# Reading the Interface of a Transketolase Minibinder

Our starting design is a 73-residue minibinder that lays two helices, and the loop between them, across strands and loops of its target, transketolase from Cyanophyceae. Every structure and outcome here is a computed prediction, with no binding measurement behind it.

The target sequence, possibly a single domain of the protein: MRLCSKLCSKLKLISILVPFWVLAPVGAHEIEISGNVAAMFHIEPNHNPKVGVPSKTWFALTRRGGQIIPLSQCNCQLAVYSLPQKSKTPLLKPSLSSLNVERYRGVPGATITFPQAGRYQLTLTGTPKSGANFQPFSLSYQVTVVR

The starting binder: MSLEELRRRAREILKRYRRALYEFGFVFDEFDRQALIRELRGIGVKERQAEEVAEEFEEFPDAIEEILEIIRN

Structure prediction before any mutation:
Amino acid sequence: MRLCSKLCSKLKLISILVPFWVLAPVGAHEIEISGNVAAMFHIEPNHNPKVGVPSKTWFALTRRGGQIIPLSQCNCQLAVYSLPQKSKTPLLKPSLSSLNVERYRGVPGATITFPQAGRYQLTLTGTPKSGANFQPFSLSYQVTVVR
Amino acid sequence: MSLEELRRRAREILKRYRRALYEFGFVFDEFDRQALIRELRGIGVKERQAEEVAEEFEEFPDAIEEILEIIRN
Repeated sequence: MRLCSKLCSKLKLISILVPFWVLAPVGAHEIEISGNVAAMFHIEPNHNPKVGVPSKTWFALTRRGGQIIPLSQCNCQLAVYSLPQKSKTPLLKPSLSSLNVERYRGVPGATITFPQAGRYQLTLTGTPKSGANFQPFSLSYQVTVVR
Repeated sequence: MSLEELRRRAREILKRYRRALYEFGFVFDEFDRQALIRELRGIGVKERQAEEVAEEFEEFPDAIEEILEIIRN
């Protein structure tokens, strides 16, 4: 009868709306590999950024064979998306600058200030500048931001 | 989550770090150790176990199946 179909439909919607942002696997991958390029993602402090606090962010970007890829060899861009909205328009496109962090010289870095608590995807993309030897890449990382 | 599923997820993490070490020249230094510990803890591995896994992985990166035995209920 008509009432049963309405109730089943509402239960289906409830199961779709269960957020997974408390699941540990989201934002767990700090090393990502794209073709012959890999990067380890870092964000201060200790991968626990806070809303409204500028967070130092950097990528230990390397190519297969172990060479560091400095920002000076990369047409690199960083895009920040809020999750799970899955919009094609990034929330932020932070400027990249070269950082020297321990053995990683000239790597891509940015300062990111997150406007709200939640899950975010950071996507680093790049193509080689003239004379650089690496494949175009796209690397994505997830981070949870709290107040 | 079952111990089998936890170890399965940890295996995927260790395999990725082994690829990074062997194929991409990530040496196992303090940044790599802390990253591995955070990833393991992020899937539910207890802190002391995650530290032991990272220590054993640094010494014996090819012994993944033996290293996974550190992860217990």

On the binder's first helix, Arg16 hydrogen-bonds to target His29, Glu23 forms a salt bridge with target Arg64, and Phe24 lies among target Ile33, Asn36, Val37, Ala38, Arg63 and Arg64. From the binder's loop, Phe26 spreads over the target strands around Met40 and Thr62. On the second helix, Phe31 rests against target Trp58, while the binder's Arg38 and Glu39 both meet target Glu30.

Each candidate mutates the best binder so far, which we call the incumbent, and is judged against it.

## 1. Glu39→Arg

Is binding to the target diminished in the Glu39→Arg variant? Yes, it is predicted to be greatly diminished.

Glu39 lies against target His29 and Glu30 and hydrogen-bonds to the latter's backbone. Arginine finds no steady partner. The binder shifts, its Arg16 leaves target His29, and its Phe24 loses a backbone hydrogen bond to target Thr62. A longer side chain of opposite charge apparently unsettles the interface well beyond its own site.

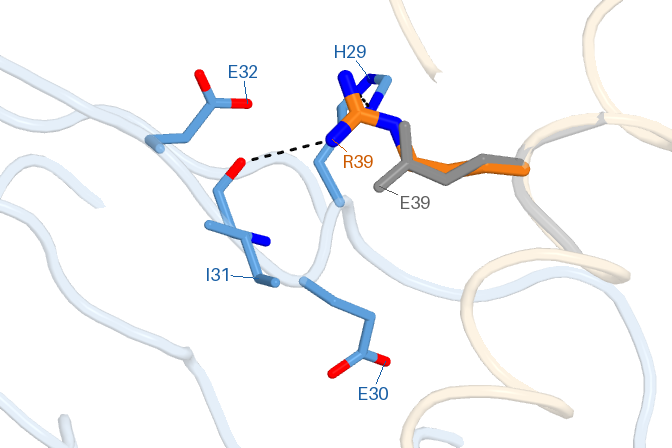
Glu39→Arg near target His29, Glu30, Ile31 and Glu32, with the old binder laid onto the new pose, the old side chain gray, the new one orange and target residues blue. Each close-up shows one of several predicted models, with close polar atoms joined by dashes; the text follows the consensus of the predictions, so the two can differ.

## 2. Ala20→Val + Phe26→Ile

What's the likely effect of Ala20→Val + Phe26→Ile? A loss in predicted binding.

On the first helix, valine keeps alanine's contact with target Ile31 and adds Ile33. In the loop, isoleucine gives up the ring's broad footprint and only grazes target Thr62, Arg103 and Tyr104. The lost ring is a natural suspect, but this pair cannot separate the two mutations.

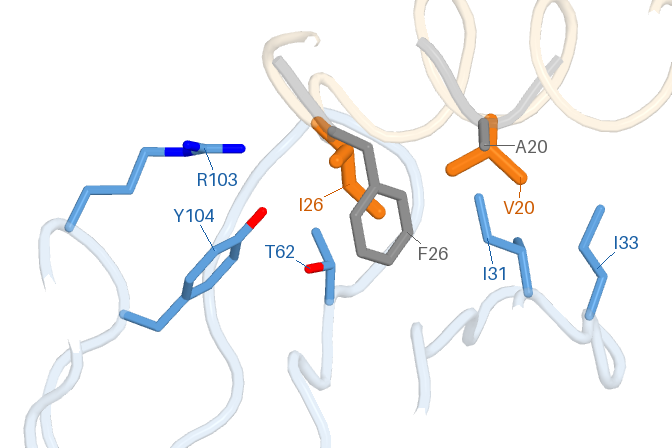
Ala20→Val + Phe26→Ile with target Ile31, Ile33, Thr62, Arg103 and Tyr104, the old binder laid onto the new pose.

## 3. Arg19→Met

How does the Arg19→Met variant bind compared with the incumbent? It is predicted to bind about equally well.

Arg19, on the first helix, touches target Ile33 but sits near the like charge of target Arg64. Methionine keeps the contact and removes the charge. Since no clear benefit follows, that repulsion probably costs little. The starting design remains the incumbent.

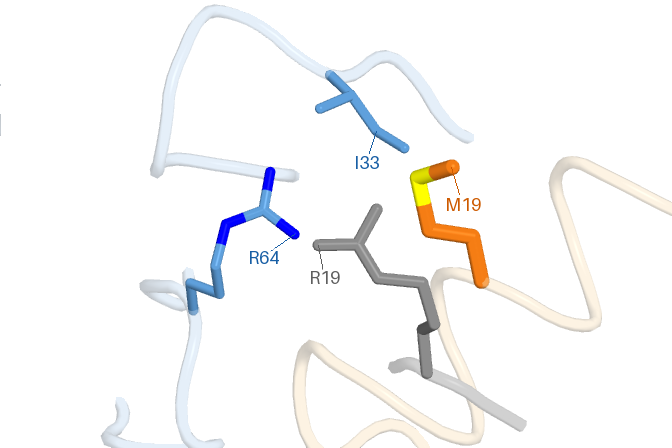
Arg19→Met beside target Ile33 and Arg64.

## 4. Phe31→Leu

If Phe31→Leu were adopted, would it be worth keeping? Yes, predicted binding improves with it.

The phenylalanine meets target His42, Trp58, Val101 and Glu102. Leucine keeps Glu102 and trades the others for target Met40 and Tyr104. Elsewhere, binder Arg16 gains a hydrogen bond to the backbone of target Ile31, while binder Asp32 and Ala35 ease away from target Met40. A smaller, branched hydrophobic group may let this helix settle more comfortably. This candidate becomes the incumbent, and Leu31 is carried forward.

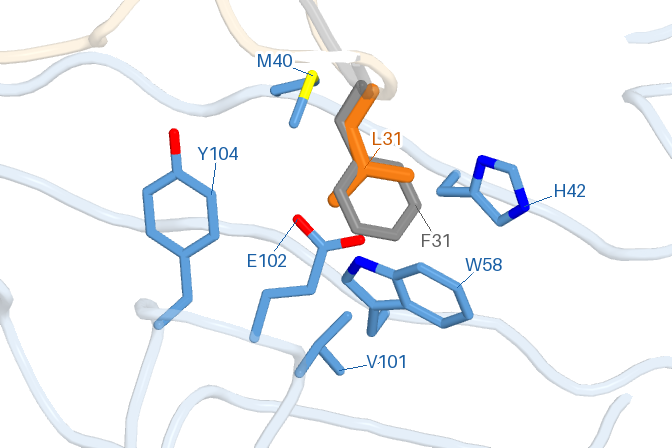
Phe31→Leu among target Met40, His42, Trp58, Val101, Glu102 and Tyr104.

## 5. Ala35→Ser

Does Ala35→Ser diminish binding? No, predicted binding stays about the same.

Alanine, on the second helix, touches target Glu30. Serine adds a hydrogen bond to that residue and reaches target Met40. Polar groups must shed water to pair with each other, which may explain why the extra bond brings no clear gain. The incumbent keeps its alanine.

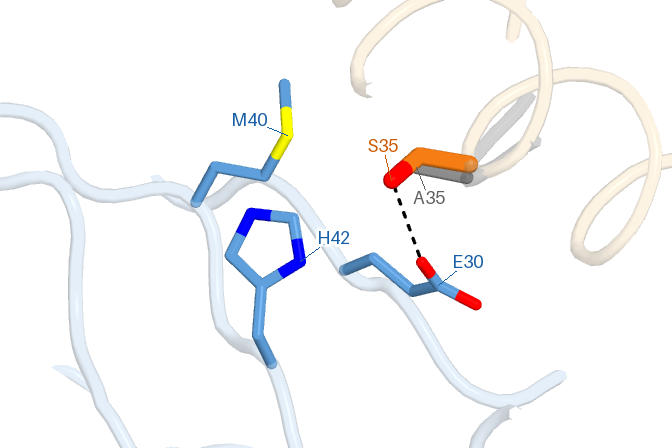
Ala35→Ser with target Glu30, Met40 and His42.

## 6. Arg16→Tyr

What should we expect from Arg16→Tyr? The prediction is a loss in binding.

The incumbent's arginine leans on target His29 and hydrogen-bonds to the backbone of Ile31. Tyrosine covers target His29, Ile31 and Ile33, bonding to the Ile33 backbone instead. Meanwhile, binder Leu31 loses target Met40, and binder Arg38 no longer packs against target Glu30. The ring's wider contact may come at the expense of the second helix's fit.

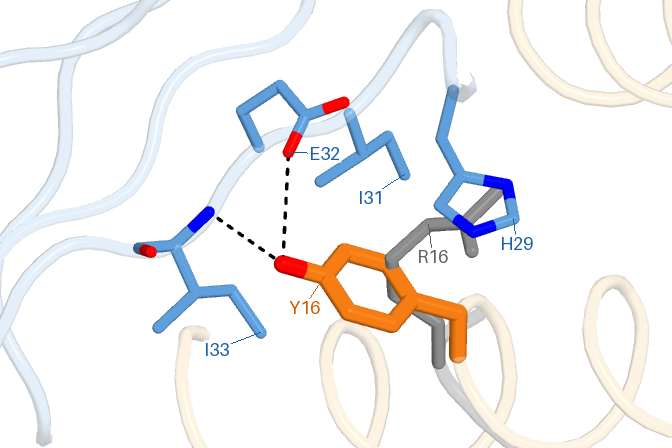
Arg16→Tyr alongside target His29, Ile31, Glu32 and Ile33.

## 7. Arg16→Gln + Phe24→Asn

How does Arg16→Gln + Phe24→Asn compare with the incumbent? It is predicted to bind far more weakly.

Glutamine preserves arginine's contacts with target His29 and Ile31. Asparagine hydrogen-bonds to the backbone of target Asn36 and still touches Ala38, but the ring's packing against target Ile33, Val37, Arg63 and Arg64 is gone. The contacts point toward that vacated space, although neither mutation is tested alone.

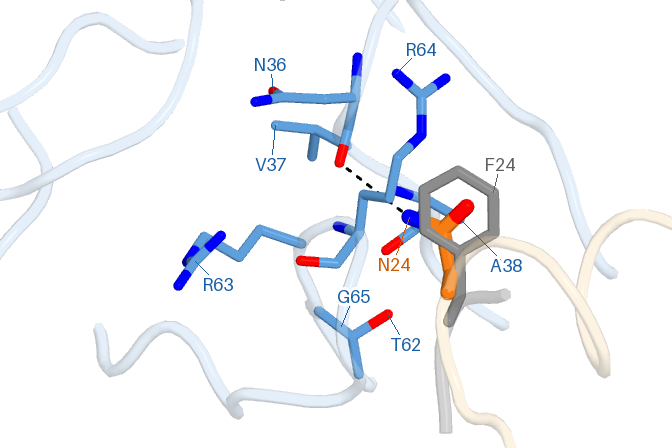
Phe24→Asn with target Asn36, Val37, Ala38, Thr62, Arg63 and Arg64.

## 8. Arg16→Glu

Would Arg16→Glu be worth keeping? No, predicted binding declines with it.

Glutamate loses both target His29 and the bond to the Ile31 backbone, and merely brushes target Ile33. Arginine can donate a hydrogen bond to a backbone carbonyl, whereas the shorter, negatively charged glutamate cannot, which plausibly contributes to the loss.

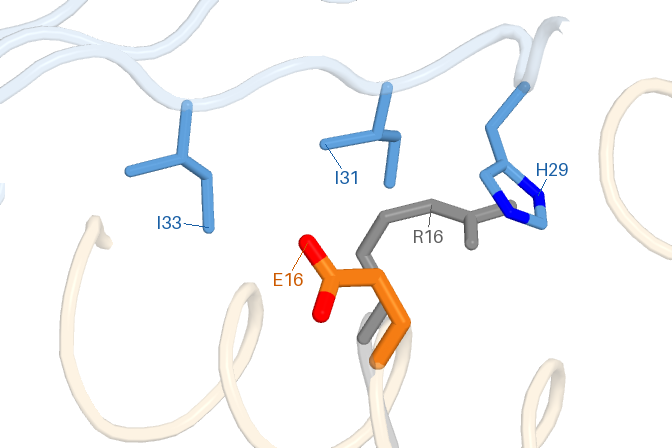
Arg16→Glu near target His29, Ile31 and Ile33.

## 9. Phe24→Tyr

Is binding diminished in the Phe24→Tyr variant? Yes, according to the prediction.

Tyrosine retains the phenylalanine's packing partners and adds hydrogen bonds to target Arg64 and the backbone of target Gly35. These contacts do not explain the decline. One possibility is that the hydroxyl costs more to accommodate than its bonds repay.

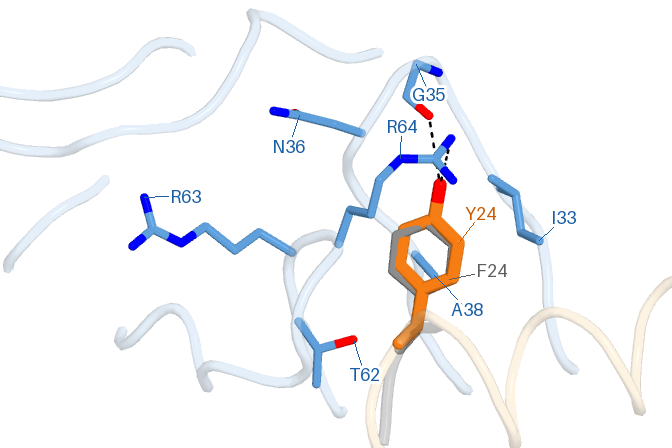
Phe24→Tyr among target Ile33, Gly35, Asn36, Ala38 and Arg64, with the old binder superimposed on the new pose.

## 10. Glu39→Asn

What's the likely effect of Glu39→Asn? Computed binding falls.

Asparagine is shorter and neutral. It only skims target Ala28, His29 and Glu30, and misses the backbone hydrogen bond that glutamate makes. The binder shifts, and its Phe24 loses the backbone bond to target Thr62. Glutamate's grip on this target loop seems to help position the whole binder.

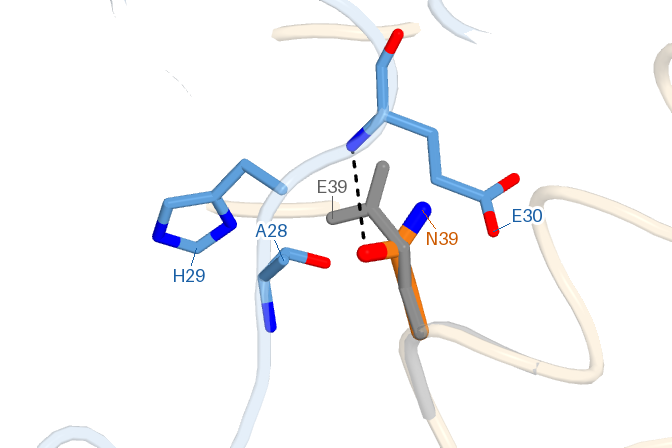
Glu39→Asn beside target Ala28, His29 and Glu30, with the old binder laid onto the new pose.

## 11. Arg16→Ala + Glu39→Arg

How does the Arg16→Ala + Glu39→Arg variant bind relative to the incumbent? Far more weakly, as modelled.

Both original side chains touch target His29, and neither replacement does. Alanine scarcely reaches target Ile33. In a shifted pose, the new arginine bonds to the backbone of target Ile31 and forms a salt bridge with target Glu32, while binder Leu31 and Arg38 lose packing. A new salt bridge, then, does not guarantee a better interface.

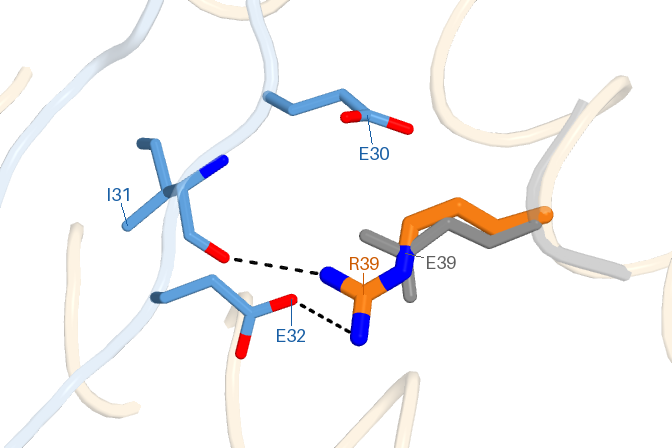
Glu39→Arg with target Glu30, Ile31 and Glu32, the old binder overlaid on the new pose.

## 12. Phe26→Ile

If we adopted Phe26→Ile by itself, would it earn its place? No, predicted binding declines.

Phenylalanine covers target Ala38, Ala39, Met40, Ala60, Thr62 and Tyr104. Isoleucine makes only glancing contacts, and the backbone bond from binder Phe24 to target Thr62 disappears. This supports our suspicion about candidate 2: hydrophobicity alone seems insufficient where a flat ring can span the strand surface.

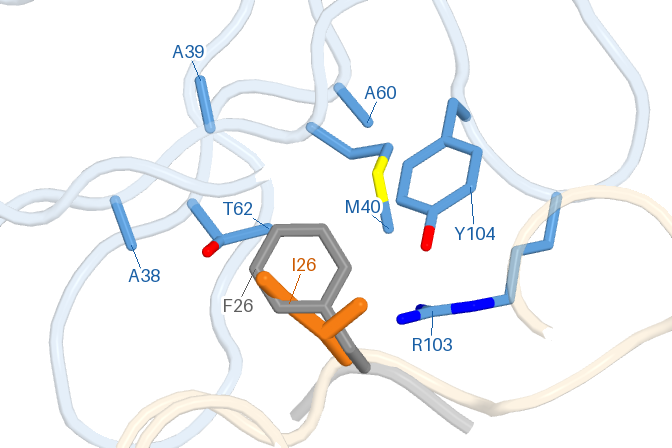
Phe26→Ile against target Ala38, Ala39, Met40, Ala60, Thr62, Arg103 and Tyr104.

## 13. Arg16→Ser + Phe24→Asn

Is binding diminished with Arg16→Ser + Phe24→Asn? Yes, the predicted loss is large.

Small polar residues replace both the arginine that reaches target His29 and the ring that lies between target Ile33 and Arg64. This binder cannot be placed reliably on the target, so we have no new contacts to interpret. The outcome echoes candidate 7, which also carries Asn24.

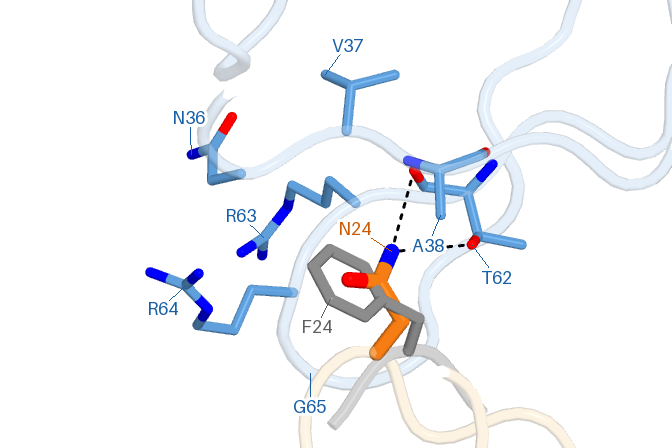
Phe24→Asn shown with target Asn36, Val37, Ala38, Thr62, Arg63 and Arg64.

## 14. Glu39→Asp

What is Glu39→Asp likely to do? It is expected to weaken binding.

Aspartate keeps the contacts with target His29 and Glu30, including the backbone hydrogen bond. But it is one methylene shorter, and its charge now sits close to that of Glu30. Glutamate's length probably allows the bond while keeping the two acids apart.

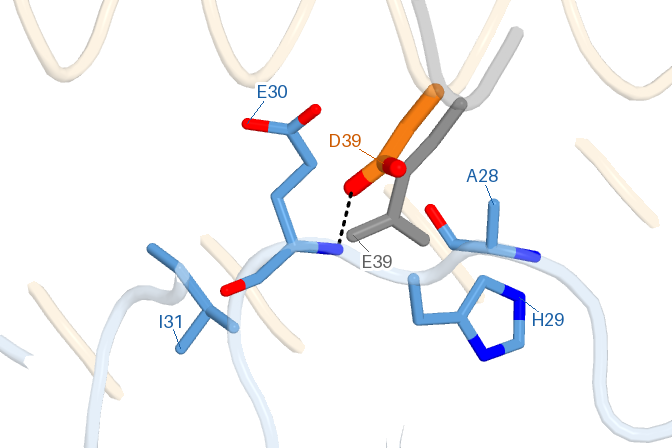
Glu39→Asp near target Ala28, His29, Glu30 and Ile31.

## 15. Glu23→Lys

How does Glu23→Lys fare against the incumbent? It is predicted to bind more weakly.

The main-chain hydrogen bond to target Gly65 survives, as it needs no particular side chain. The salt bridge with target Arg64, however, gives way to neighbouring positive charges. Exchanging attraction for repulsion is the simplest reading of the loss.

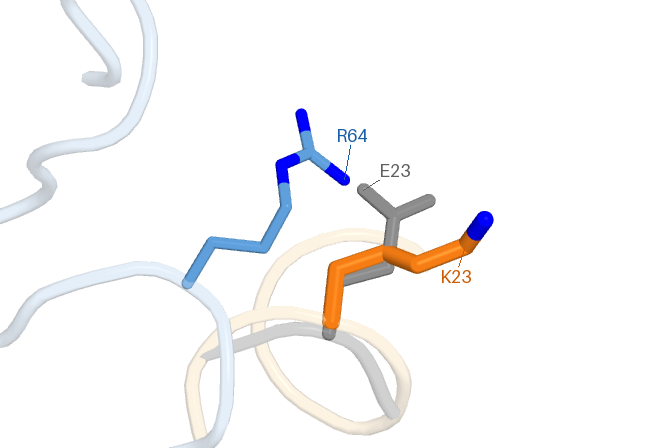
Glu23→Lys beside target Arg64.

## 16. Phe24→Trp

Would Phe24→Trp be worth adopting? No, predicted binding declines sharply.

Tryptophan touches the same target residues as phenylalanine, but the binder moves. Its Arg16 loses target His29 and the Ile31 backbone, and its Tyr17 comes away from target Ile31. The larger ring appears to fit only by displacing the first helix.

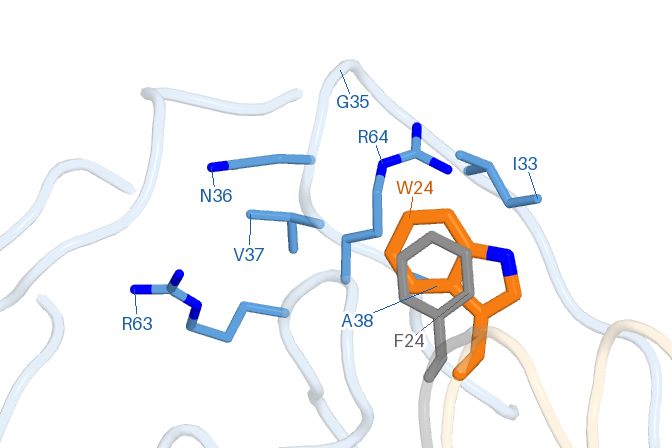
Phe24→Trp among target Ile33, Gly35, Asn36, Val37, Ala38, Arg63 and Arg64.

## 17. Arg38→Trp

Does Arg38→Trp diminish binding? Yes, predicted binding is greatly diminished.

Arginine forms a salt bridge with target Glu30 and hydrogen-bonds to target Asn46 and His47. Tryptophan keeps none of this and, in a shifted pose, just brushes target Pro25 and Val26. These polar loops seem to need arginine's charge and spread of hydrogen-bond donors, which an indole ring cannot supply.

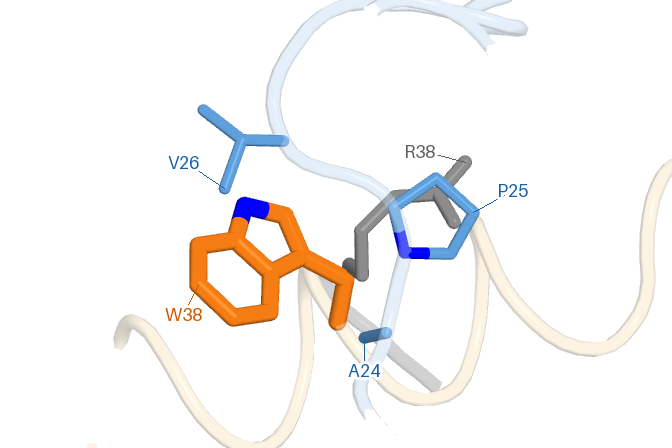
Arg38→Trp with target Ala24, Pro25 and Val26, the old binder laid onto the new pose.

## 18. Asp32→Leu + Ala35→Ser

What's the likely effect of Asp32→Leu + Ala35→Ser? A large gain in predicted binding.

On the second helix, aspartate lightly touches target Met40 and Tyr104, and leucine lightly touches target Ile31 and Met40. Serine replaces alanine's packing against target Glu30 with a hydrogen bond. Elsewhere, binder Leu31 trades target Met40 for Trp58, binder Arg38 adds packing against target Asn46, and binder Phe26 loses target Ala38.

Such modest changes hardly explain the size of the gain. Ala35→Ser alone changes little in candidate 5, so Leu32 appears necessary, though we cannot tell whether it needs the serine. Perhaps removing a charge beside a hydrophobic patch lowers the cost of excluding water. Both mutations join the incumbent.

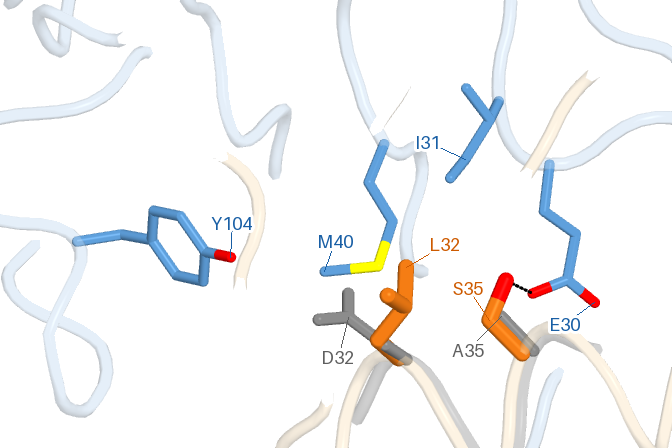
Asp32→Leu + Ala35→Ser with target Glu30, Ile31, Met40 and Tyr104.

## The resulting design

The best design overall is candidate 18, carrying Phe31→Leu + Asp32→Leu + Ala35→Ser. It is predicted to bind far better than the starting design, and its interface is modelled with confidence.

Its sequence: MSLEELRRRAREILKRYRRALYEFGFVFDELLRQSLIRELRGIGVKERQAEEVAEEFEEFPDAIEEILEIIRN

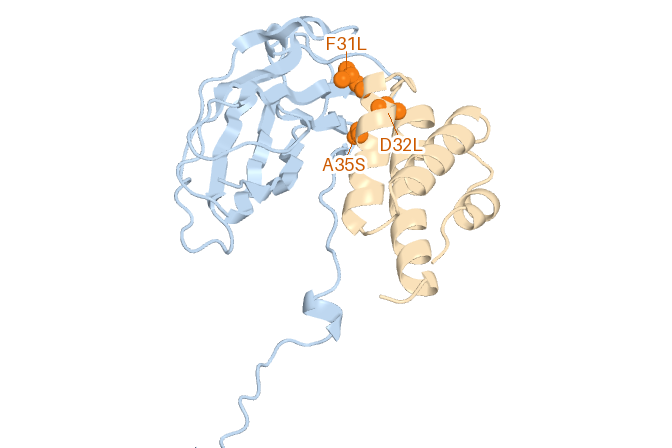
The whole final complex, with the target pale blue, the binder pale orange and the side chains that differ from the start as orange spheres.

## What does this target want from a binder?

The predictions favor phenylalanine at binder positions 24 and 26, over the target's strands. At 24, tyrosine and especially tryptophan do worse, as do both pairs containing asparagine. At 26, isoleucine is no substitute for the ring.

Around these rings, they favor charged side chains of particular reach: binder Arg16 for target His29 and the Ile31 backbone, binder Glu23 for target Arg64, binder Arg38 for target Glu30, Asn46 and His47, and binder Glu39 for the backbone of target Glu30. Avoid reversing the charge at binder positions 16, 23 or 39, shortening 39, or placing tyrosine at 16 or tryptophan at 38. Position 19 is more forgiving and accepts methionine.

The predicted gains lie on the binder's second helix, with leucine at 31 and with leucine at 32 accompanied by serine at 35. Added hydrogen bonds alone are a poor guide. What the predictions favor is medium-sized hydrophobic side chains near target Met40 and Trp58, with the aromatic and charged anchors left in place.